# Designing a nanobody against a YybH family protein

The target is a YybH family protein from Aromatoleum evansii.

Target sequence: MNKPVYTTALEAEAAFYDALARSDLDAMMQVWSEDDEVVCIHPDGARIVGLRAVHESWRQLFAGGTRLAVSVSQRIVAGNSLLATHNVIEHVALPGDERIAPPMIATNIYASGPRGWKMIMHHASPALETQHAVTHDGPRIVH

Starting nanobody, numbered sequentially along the chain: DVQLQASGGGSVQAGGSLRLSCVASQNVSSFSEMGWYRQVPGSQRERVALIIMFRTFYAGSVEGRFTISRDNAKNSIYLQMNNLKPEDSAVYYCRAYKGRDYWGQGTQVTVSS

Modelled complex:
Amino acid sequence: MNKPVYTTALEAEAAFYDALARSDLDAMMQVWSEDDEVVCIHPDGARIVGLRAVHESWRQLFAGGTRLAVSVSQRIVAGNSLLATHNVIEHVALPGDERIAPPMIATNIYASGPRGWKMIMHHASPALETQHAVTHDGPRIVH
Amino acid sequence: DVQLQASGGGSVQAGGSLRLSCVASQNVSSFSEMGWYRQVPGSQRERVALIIMFRTFYAGSVEGRFTISRDNAKNSIYLQMNNLKPEDSAVYYCRAYKGRDYWGQGTQVTVSS
Repeated sequence: MNKPVYTTALEAEAAFYDALARSDLDAMMQVWSEDDEVVCIHPDGARIVGLRAVHESWRQLFAGGTRLAVSVSQRIVAGNSLLATHNVIEHVALPGDERIAPPMIATNIYASGPRGWKMIMHHASPALETQHAVTHDGPRIVH
Repeated sequence: DVQLQASGGGSVQAGGSLRLSCVASQNVSSFSEMGWYRQVPGSQRERVALIIMFRTFYAGSVEGRFTISRDNAKNSIYLQMNNLKPEDSAVYYCRAYKGRDYWGQGTQVTVSS
């Protein structure tokens, strides 16, 4: 079997965002645990449970084949040798046009198992301007 | 096959607002990409606003003034255009992608000074 084995949660996370940037369904599904208890929550609030449903959800999102420039910042890490929780700010732009989407906040959870570190949960949501403008009467944008 | 019907264009004075609508013959949640483009005669069609993987992207010239949105219940996407300028005058086309490109017929926006 020629499947990647991630030796750290950071490697699994890098693979997740690389697959997202390339709309690479096969690479995306290599990151996810083959356990039926996986959960993906997309920015629109759709809660997708189970590996088959998660696979189908990414297949639909990747159907356009769009390449994105993706990076993460402000990573907060918690966990132990068996479980890792990463919270990140996601930054996404269209390559070549330098159009930058509003950032997303993601909580990603990885588990260590027989086949290395794998994602078991992805939860992304829009970053609300009120979190960064509480003392400021600036414009509010909700998508 | 997918049909897209654009509407909401018209004439408005500078500083005014318009809301464009695009109604799809299929559920808009099934498209991987949706957006609005515009074209002035003699020029290439340019991207104005996109929704890709739940993220919105805007051309620099319209950022802060235009808002793209999606209403799955009405099978529609919208472009709210505020603080319109004469340079925003163009034919506006909606686009959706599901295995291939689908284009609406366009709706004319004319902004007078």

Every structure and binding effect described here is computed, and none is measured.

## Position 54 in CDR2

The first design makes the substitution F54G in the nanobody, and the predicted effect is negative. F54 rests against target H42, P43, D44 and L61, bridging a strand, a loop and a helix. Glycine has no side chain to cover that patch and only grazes the target. Lost packing is the likely cost, and the starting sequence remains the incumbent, the best design so far.

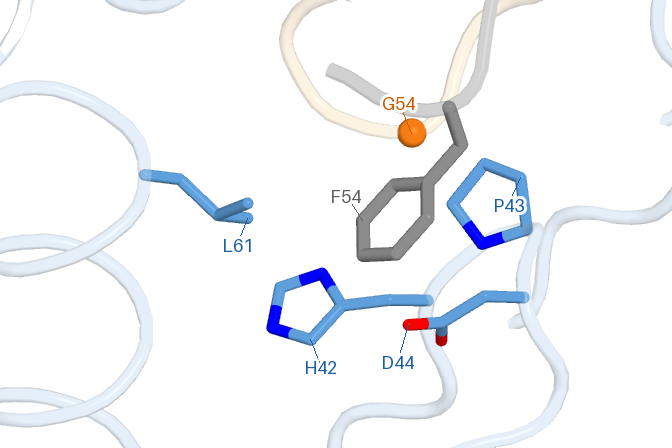
F54G beside target H42, P43, D44 and L61, with the old side chain in gray, the new one in orange and target residues in blue. These views use one predicted model apiece and draw its polar contacts as dashes; the text goes by what most predictions agree on, which may be fewer bonds.

## CDR3 and the loop from target G64 to L68

Y97L, in CDR3, is a predicted gain and becomes the incumbent. Tyrosine and leucine both lie against target G64, so the contacts do not explain the difference. A compact aliphatic side chain may simply settle more easily against this glycine.

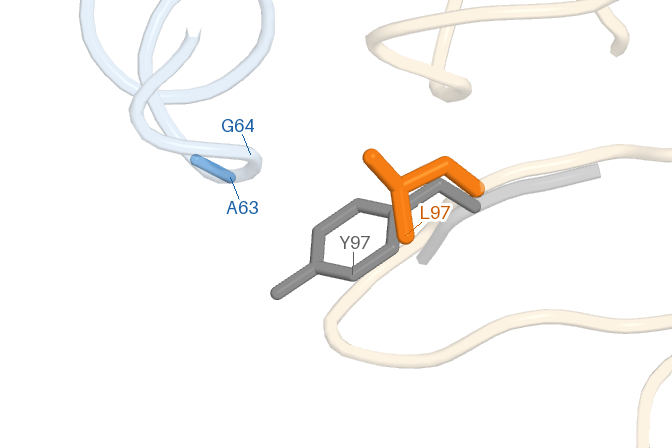
Y97L near target A63 and G64.

Combining I52K in CDR2 with the reversion L97Y gives a much poorer predicted binder. Where I52 leans on target T66, the lysine also hydrogen bonds to that residue's backbone and reaches L68. The restored tyrosine meets target G64 and G65. However, the pose shifts, and framework R47 and R70 lose their salt bridges to target D97 and D44. Undoing Y97L probably costs something, but the lysine's share cannot be separated out.

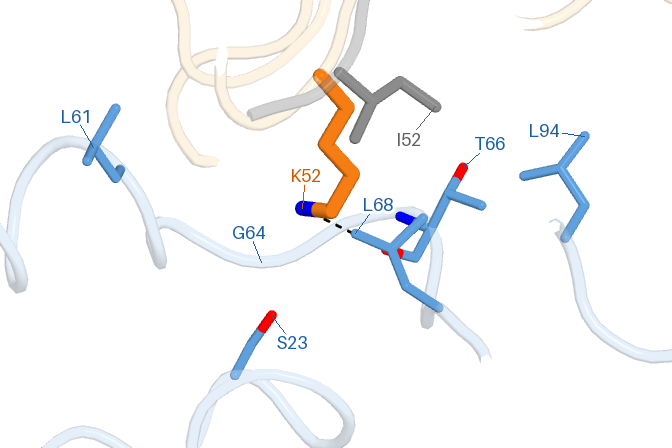
I52K with target residues including T66, L68 and L94.

The CDR3 substitution G99E is computed to be favorable and joins Y97L in the incumbent. Neither residue holds a steady contact with the target, although the nanobody's S32 gains a hydrogen bond to the backbone of target L61. The benefit may be indirect, perhaps because replacing glycine restricts the loop's motion.

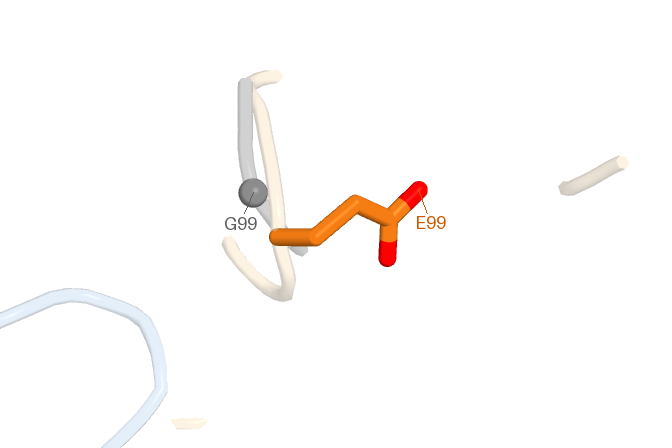
G99E, with no target residue close enough to draw.

## Positions 52 and 53 in CDR2

With M53R and L97Y together, the nanobody is less likely to bind, by the model. M53 sits among the hydrophobic target residues L61, F62 and L68. Arginine keeps F62 and L68, reaches L20, and hydrogen bonds to S23 and the backbones of L20 and T66, while Y97 lies against target A63 and G64. Elsewhere, the hydrogen bonds from nanobody S32 to target L61 and from framework N72 to target D44 disappear. A charge may be unwelcome in so oily a site, but the reversion alone could account for the result.

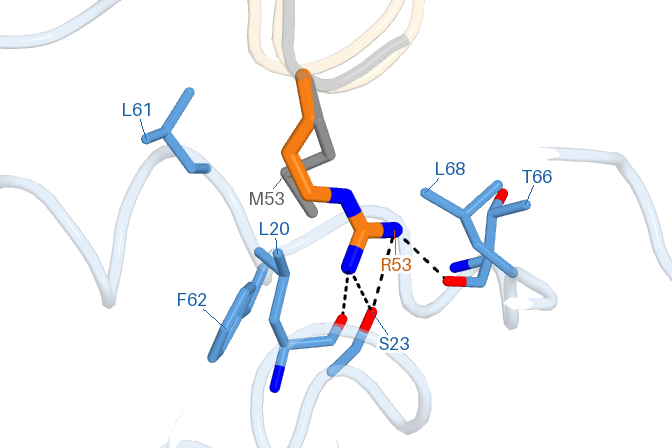
M53R among target L20, S23, L61, F62, T66 and L68.

I52L brings a predicted loss. Leucine keeps isoleucine's contact with target T66 and adds L68, yet nanobody R70 and N72 both let go of target D44, and S32 loses its hydrogen bond to target L61. Moving the side chain's branch point outward may disturb how the whole nanobody sits.

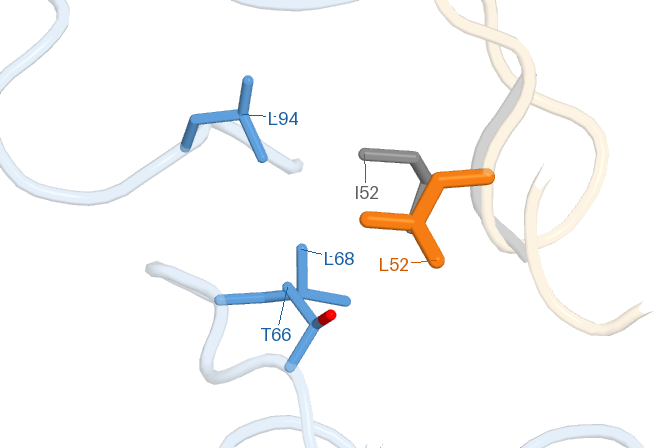
I52L next to target T66, L68 and L94.

## CDR2 along target E90 to M104

For R55L, the predicted effect is strongly negative. R55 does two jobs: its charged tip forms a salt bridge with target E90, and its long stem lies across V92, A101 and M104. Leucine preserves the nonpolar contacts but cannot pair with the glutamate, which suggests that the charge is what it lacks. Nanobody S32 also loses hydrogen bonds to the target backbone.

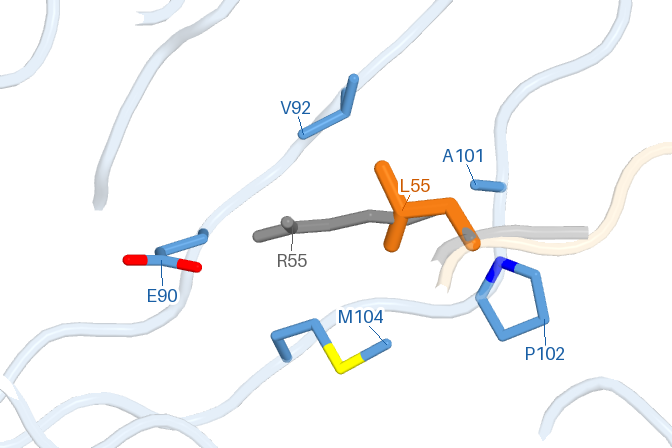
R55L with target E90, V92, A101, P102 and M104.

Y58K leaves predicted binding about the same, and the incumbent stays. Y58 makes a backbone hydrogen bond with target R99, whereas the lysine only brushes that residue. Little seems to depend on the tyrosine ring.

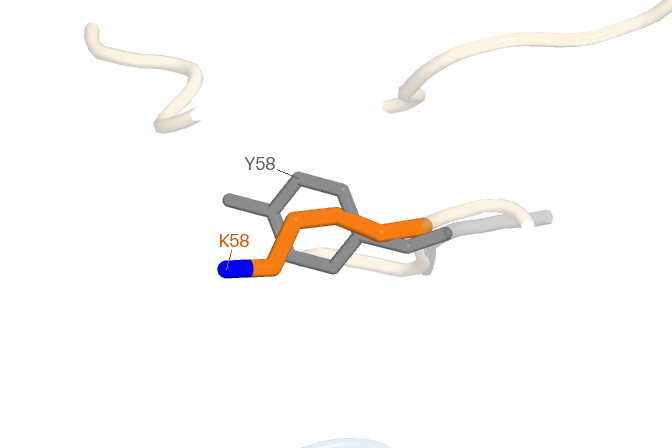
Y58K, which has no target residue near enough to show.

## Around the target's Q60 to A63 helix

M53L is computed to be neutral and is not kept. Leucine retains methionine's contacts with target L61 and L68 and trades F62 for L20. This hydrophobic site appears to accept another nonpolar side chain of similar size.

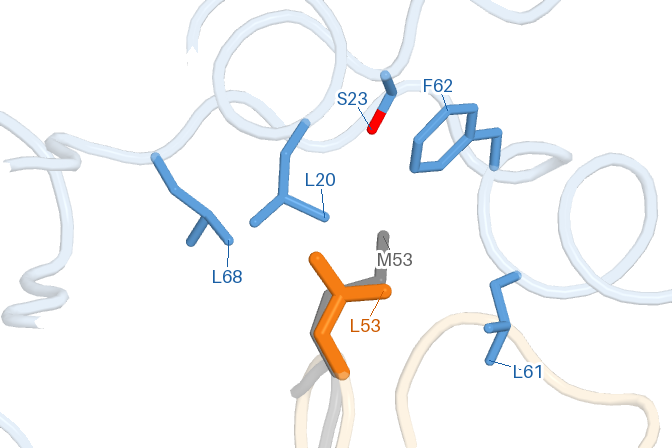
M53L among target L20, S23, L61, F62 and L68.

The model also sees no real change from L97V, so leucine stays. The shorter valine hardly reaches target G64, and nanobody S32 and E33 lose hydrogen bonds to target L61 and T66. Close contact with G64 therefore seems dispensable here, and the earlier predicted gain may owe more to removing tyrosine than to adding leucine.

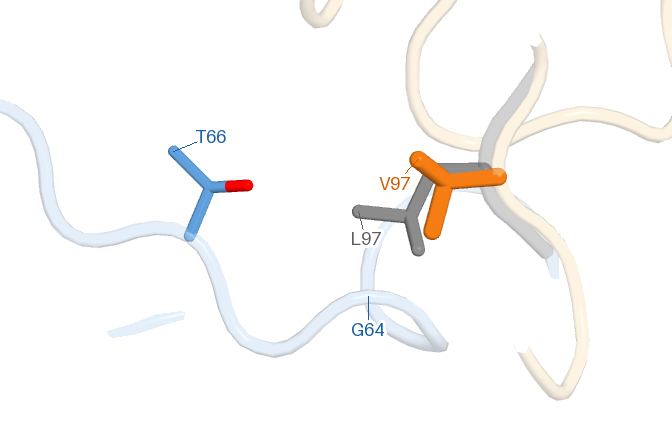
L97V near target G64 and T66.

S32V, in CDR1, is a large predicted loss. The serine hydrogen bonds to the backbone of target Q60, L61 and G64, where the helix gives way to a loop. Helix ends often expose carbonyl groups that a small hydroxyl can satisfy. Valine has no hydroxyl and makes only glancing contact, which plausibly explains the drop. The links from framework R70 and N72 to target D44 go too.

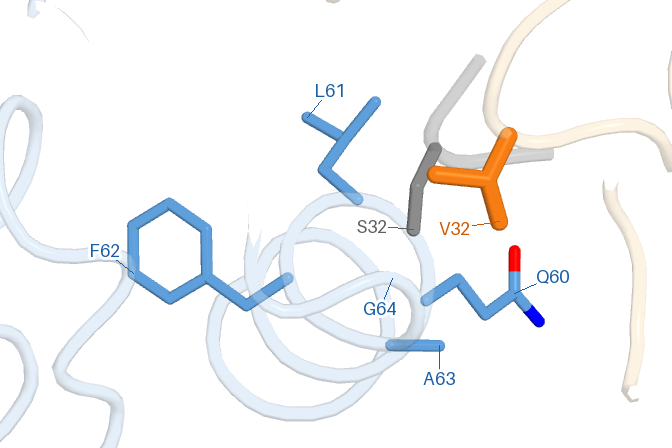
S32V beside target Q60, L61, F62, A63 and G64.

The M53Y design is a poorer predicted binder. Tyrosine keeps methionine's contacts with target L61, F62 and L68, adds L20, and hydrogen bonds to S23 and the L61 backbone. The added contacts do not account for the outcome. A rigid ring may strain the fit, or its hydroxyl may cost more to strip of water than it earns back.

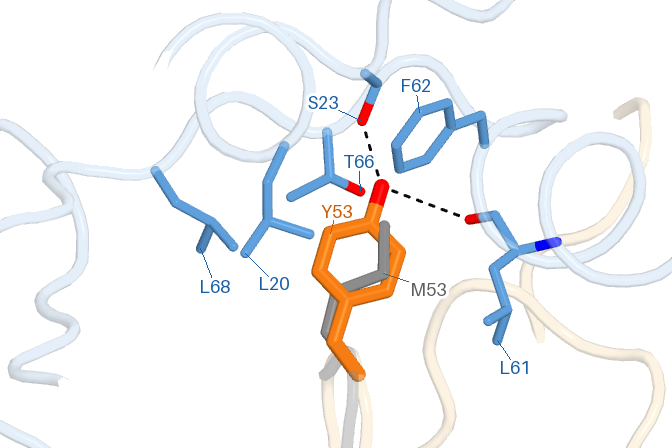
M53Y among target L20, S23, L61, F62, T66 and L68.

## CDR2 from position 52 to 58

The pair F54K and T56I is computed to be strongly unfavorable. Lysine touches the same target residues as phenylalanine, H42, P43, D44 and L61, and adds a salt bridge to D44. Position 56 only skims target A101 and P102 with either side chain. Nanobody N72 loses its hydrogen bond to target D44, and S32 its bond to target L61. Losing the ring is a plausible cause, given F54G, but this design does not isolate either substitution.

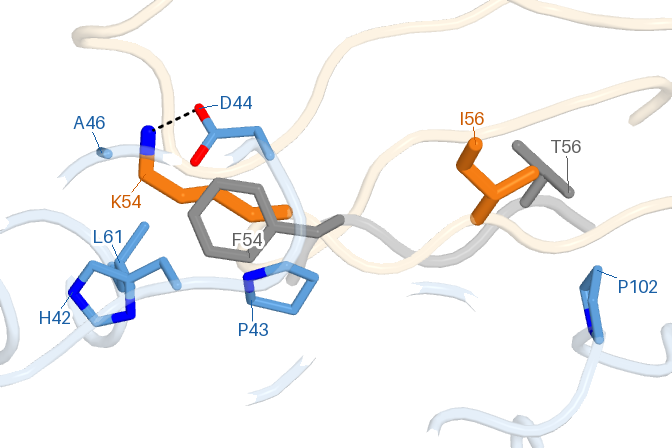
The F54K and T56I design with target H42, P43, D44, A46, L61 and P102.

Y58N makes no appreciable predicted difference and is set aside. The backbone hydrogen bond with target R99 survives, and tyrosine's side chain again appears replaceable.

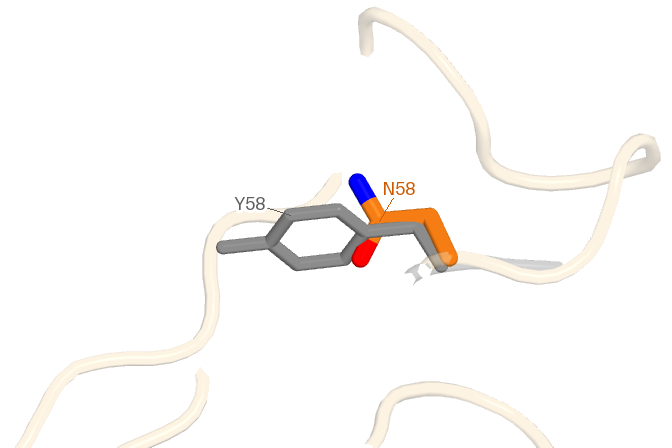
Y58N, with no target residue within drawing range.

Together, I52V and M53I give a better predicted binder, and both enter the incumbent. V52 keeps the contact with target T66 and picks up L94. I53 holds on to target F62 and L68 but gives up methionine's contact with L61. Two compact, beta-branched side chains may fit this surface well and steady the loop, though neither can be credited alone.

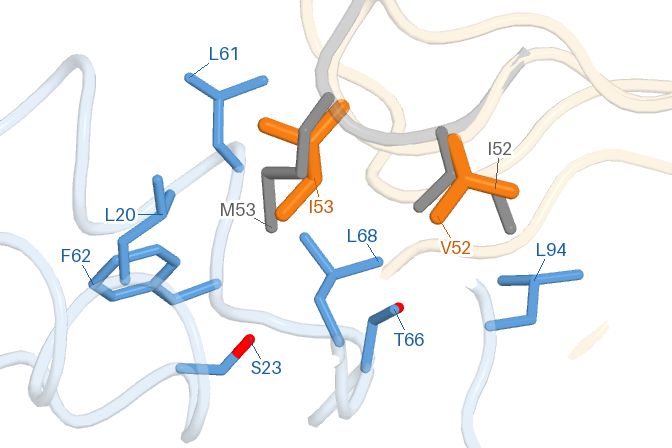
I52V and M53I with target L20, S23, L61, F62, T66, L68 and L94.

Y58K, repeated on the new incumbent, is computed to be neutral and is not carried forward. This time lysine keeps tyrosine's backbone hydrogen bond with target R99, consistent with a position that tolerates quite different side chains.

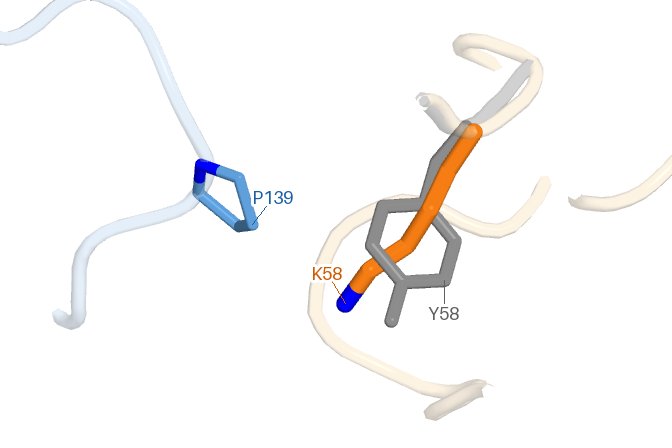
Y58K with target P139.

With F54L, the predicted effect is negative. Leucine meets target H42, P43, D44 and L61 just as phenylalanine does, but framework N72 loses its hydrogen bond to target D44. A broad, flat ring probably covers this patch better than a smaller aliphatic group.

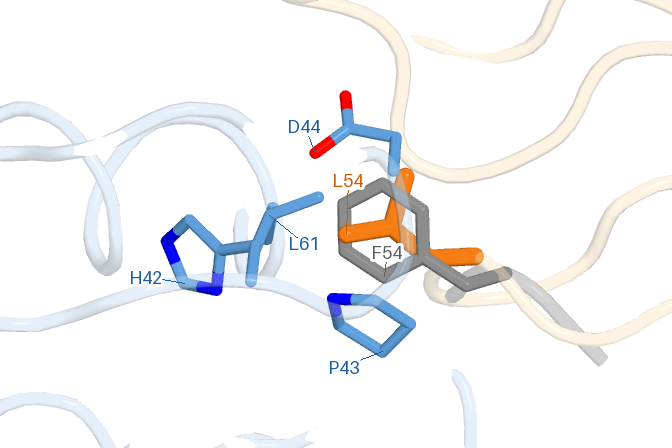
F54L against target H42, P43, D44 and L61.

## The whole interface

The best design carries I52V, M53I, Y97L and G99E. It is a far better predicted binder than the starting nanobody, and its interface is modelled with confidence.

Final sequence: DVQLQASGGGSVQAGGSLRLSCVASQNVSSFSEMGWYRQVPGSQRERVALIVIFRTFYAGSVEGRFTISRDNAKNSIYLQMNNLKPEDSAVYYCRALKERDYWGQGTQVTVSS

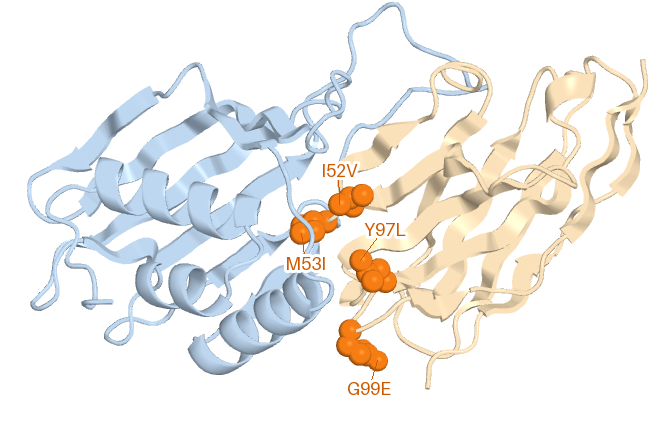
The final complex, with the target in pale blue, the nanobody in pale orange and side chains that differ from the start as orange spheres.

The predictions favor an interface built around CDR2, with help from CDR1. They call for an aromatic ring at nanobody position 54 over target H42, P43, D44 and L61, arginine at 55 to pair with target E90, and serine at 32 to hydrogen bond to the target backbone at the helix end. Compact hydrophobic residues suit 52 and 53, with the valine and isoleucine pair faring best against target T66, L94, F62 and L68. In CDR3, the model prefers an aliphatic residue to tyrosine at 97 and glutamate to glycine at 99, while position 58 in CDR2 is permissive.

Other contacts persist without being tested directly: nanobody F57 against target V92, A93, L94 and A101, nanobody E33 with target T66, and framework R70 and N72 with target D44. Several poorer predicted binders lose one or both of the D44 links, so these look worth preserving.

The predictions argue against shrinking F54, replacing S32 or R55 with a nonpolar residue, and placing leucine at 52 or tyrosine at 53. Positive charges at 52, 53 and 54 are also suspect, though each appears only alongside another substitution. In these models, an extra hydrogen bond or salt bridge is no guarantee of a better fit.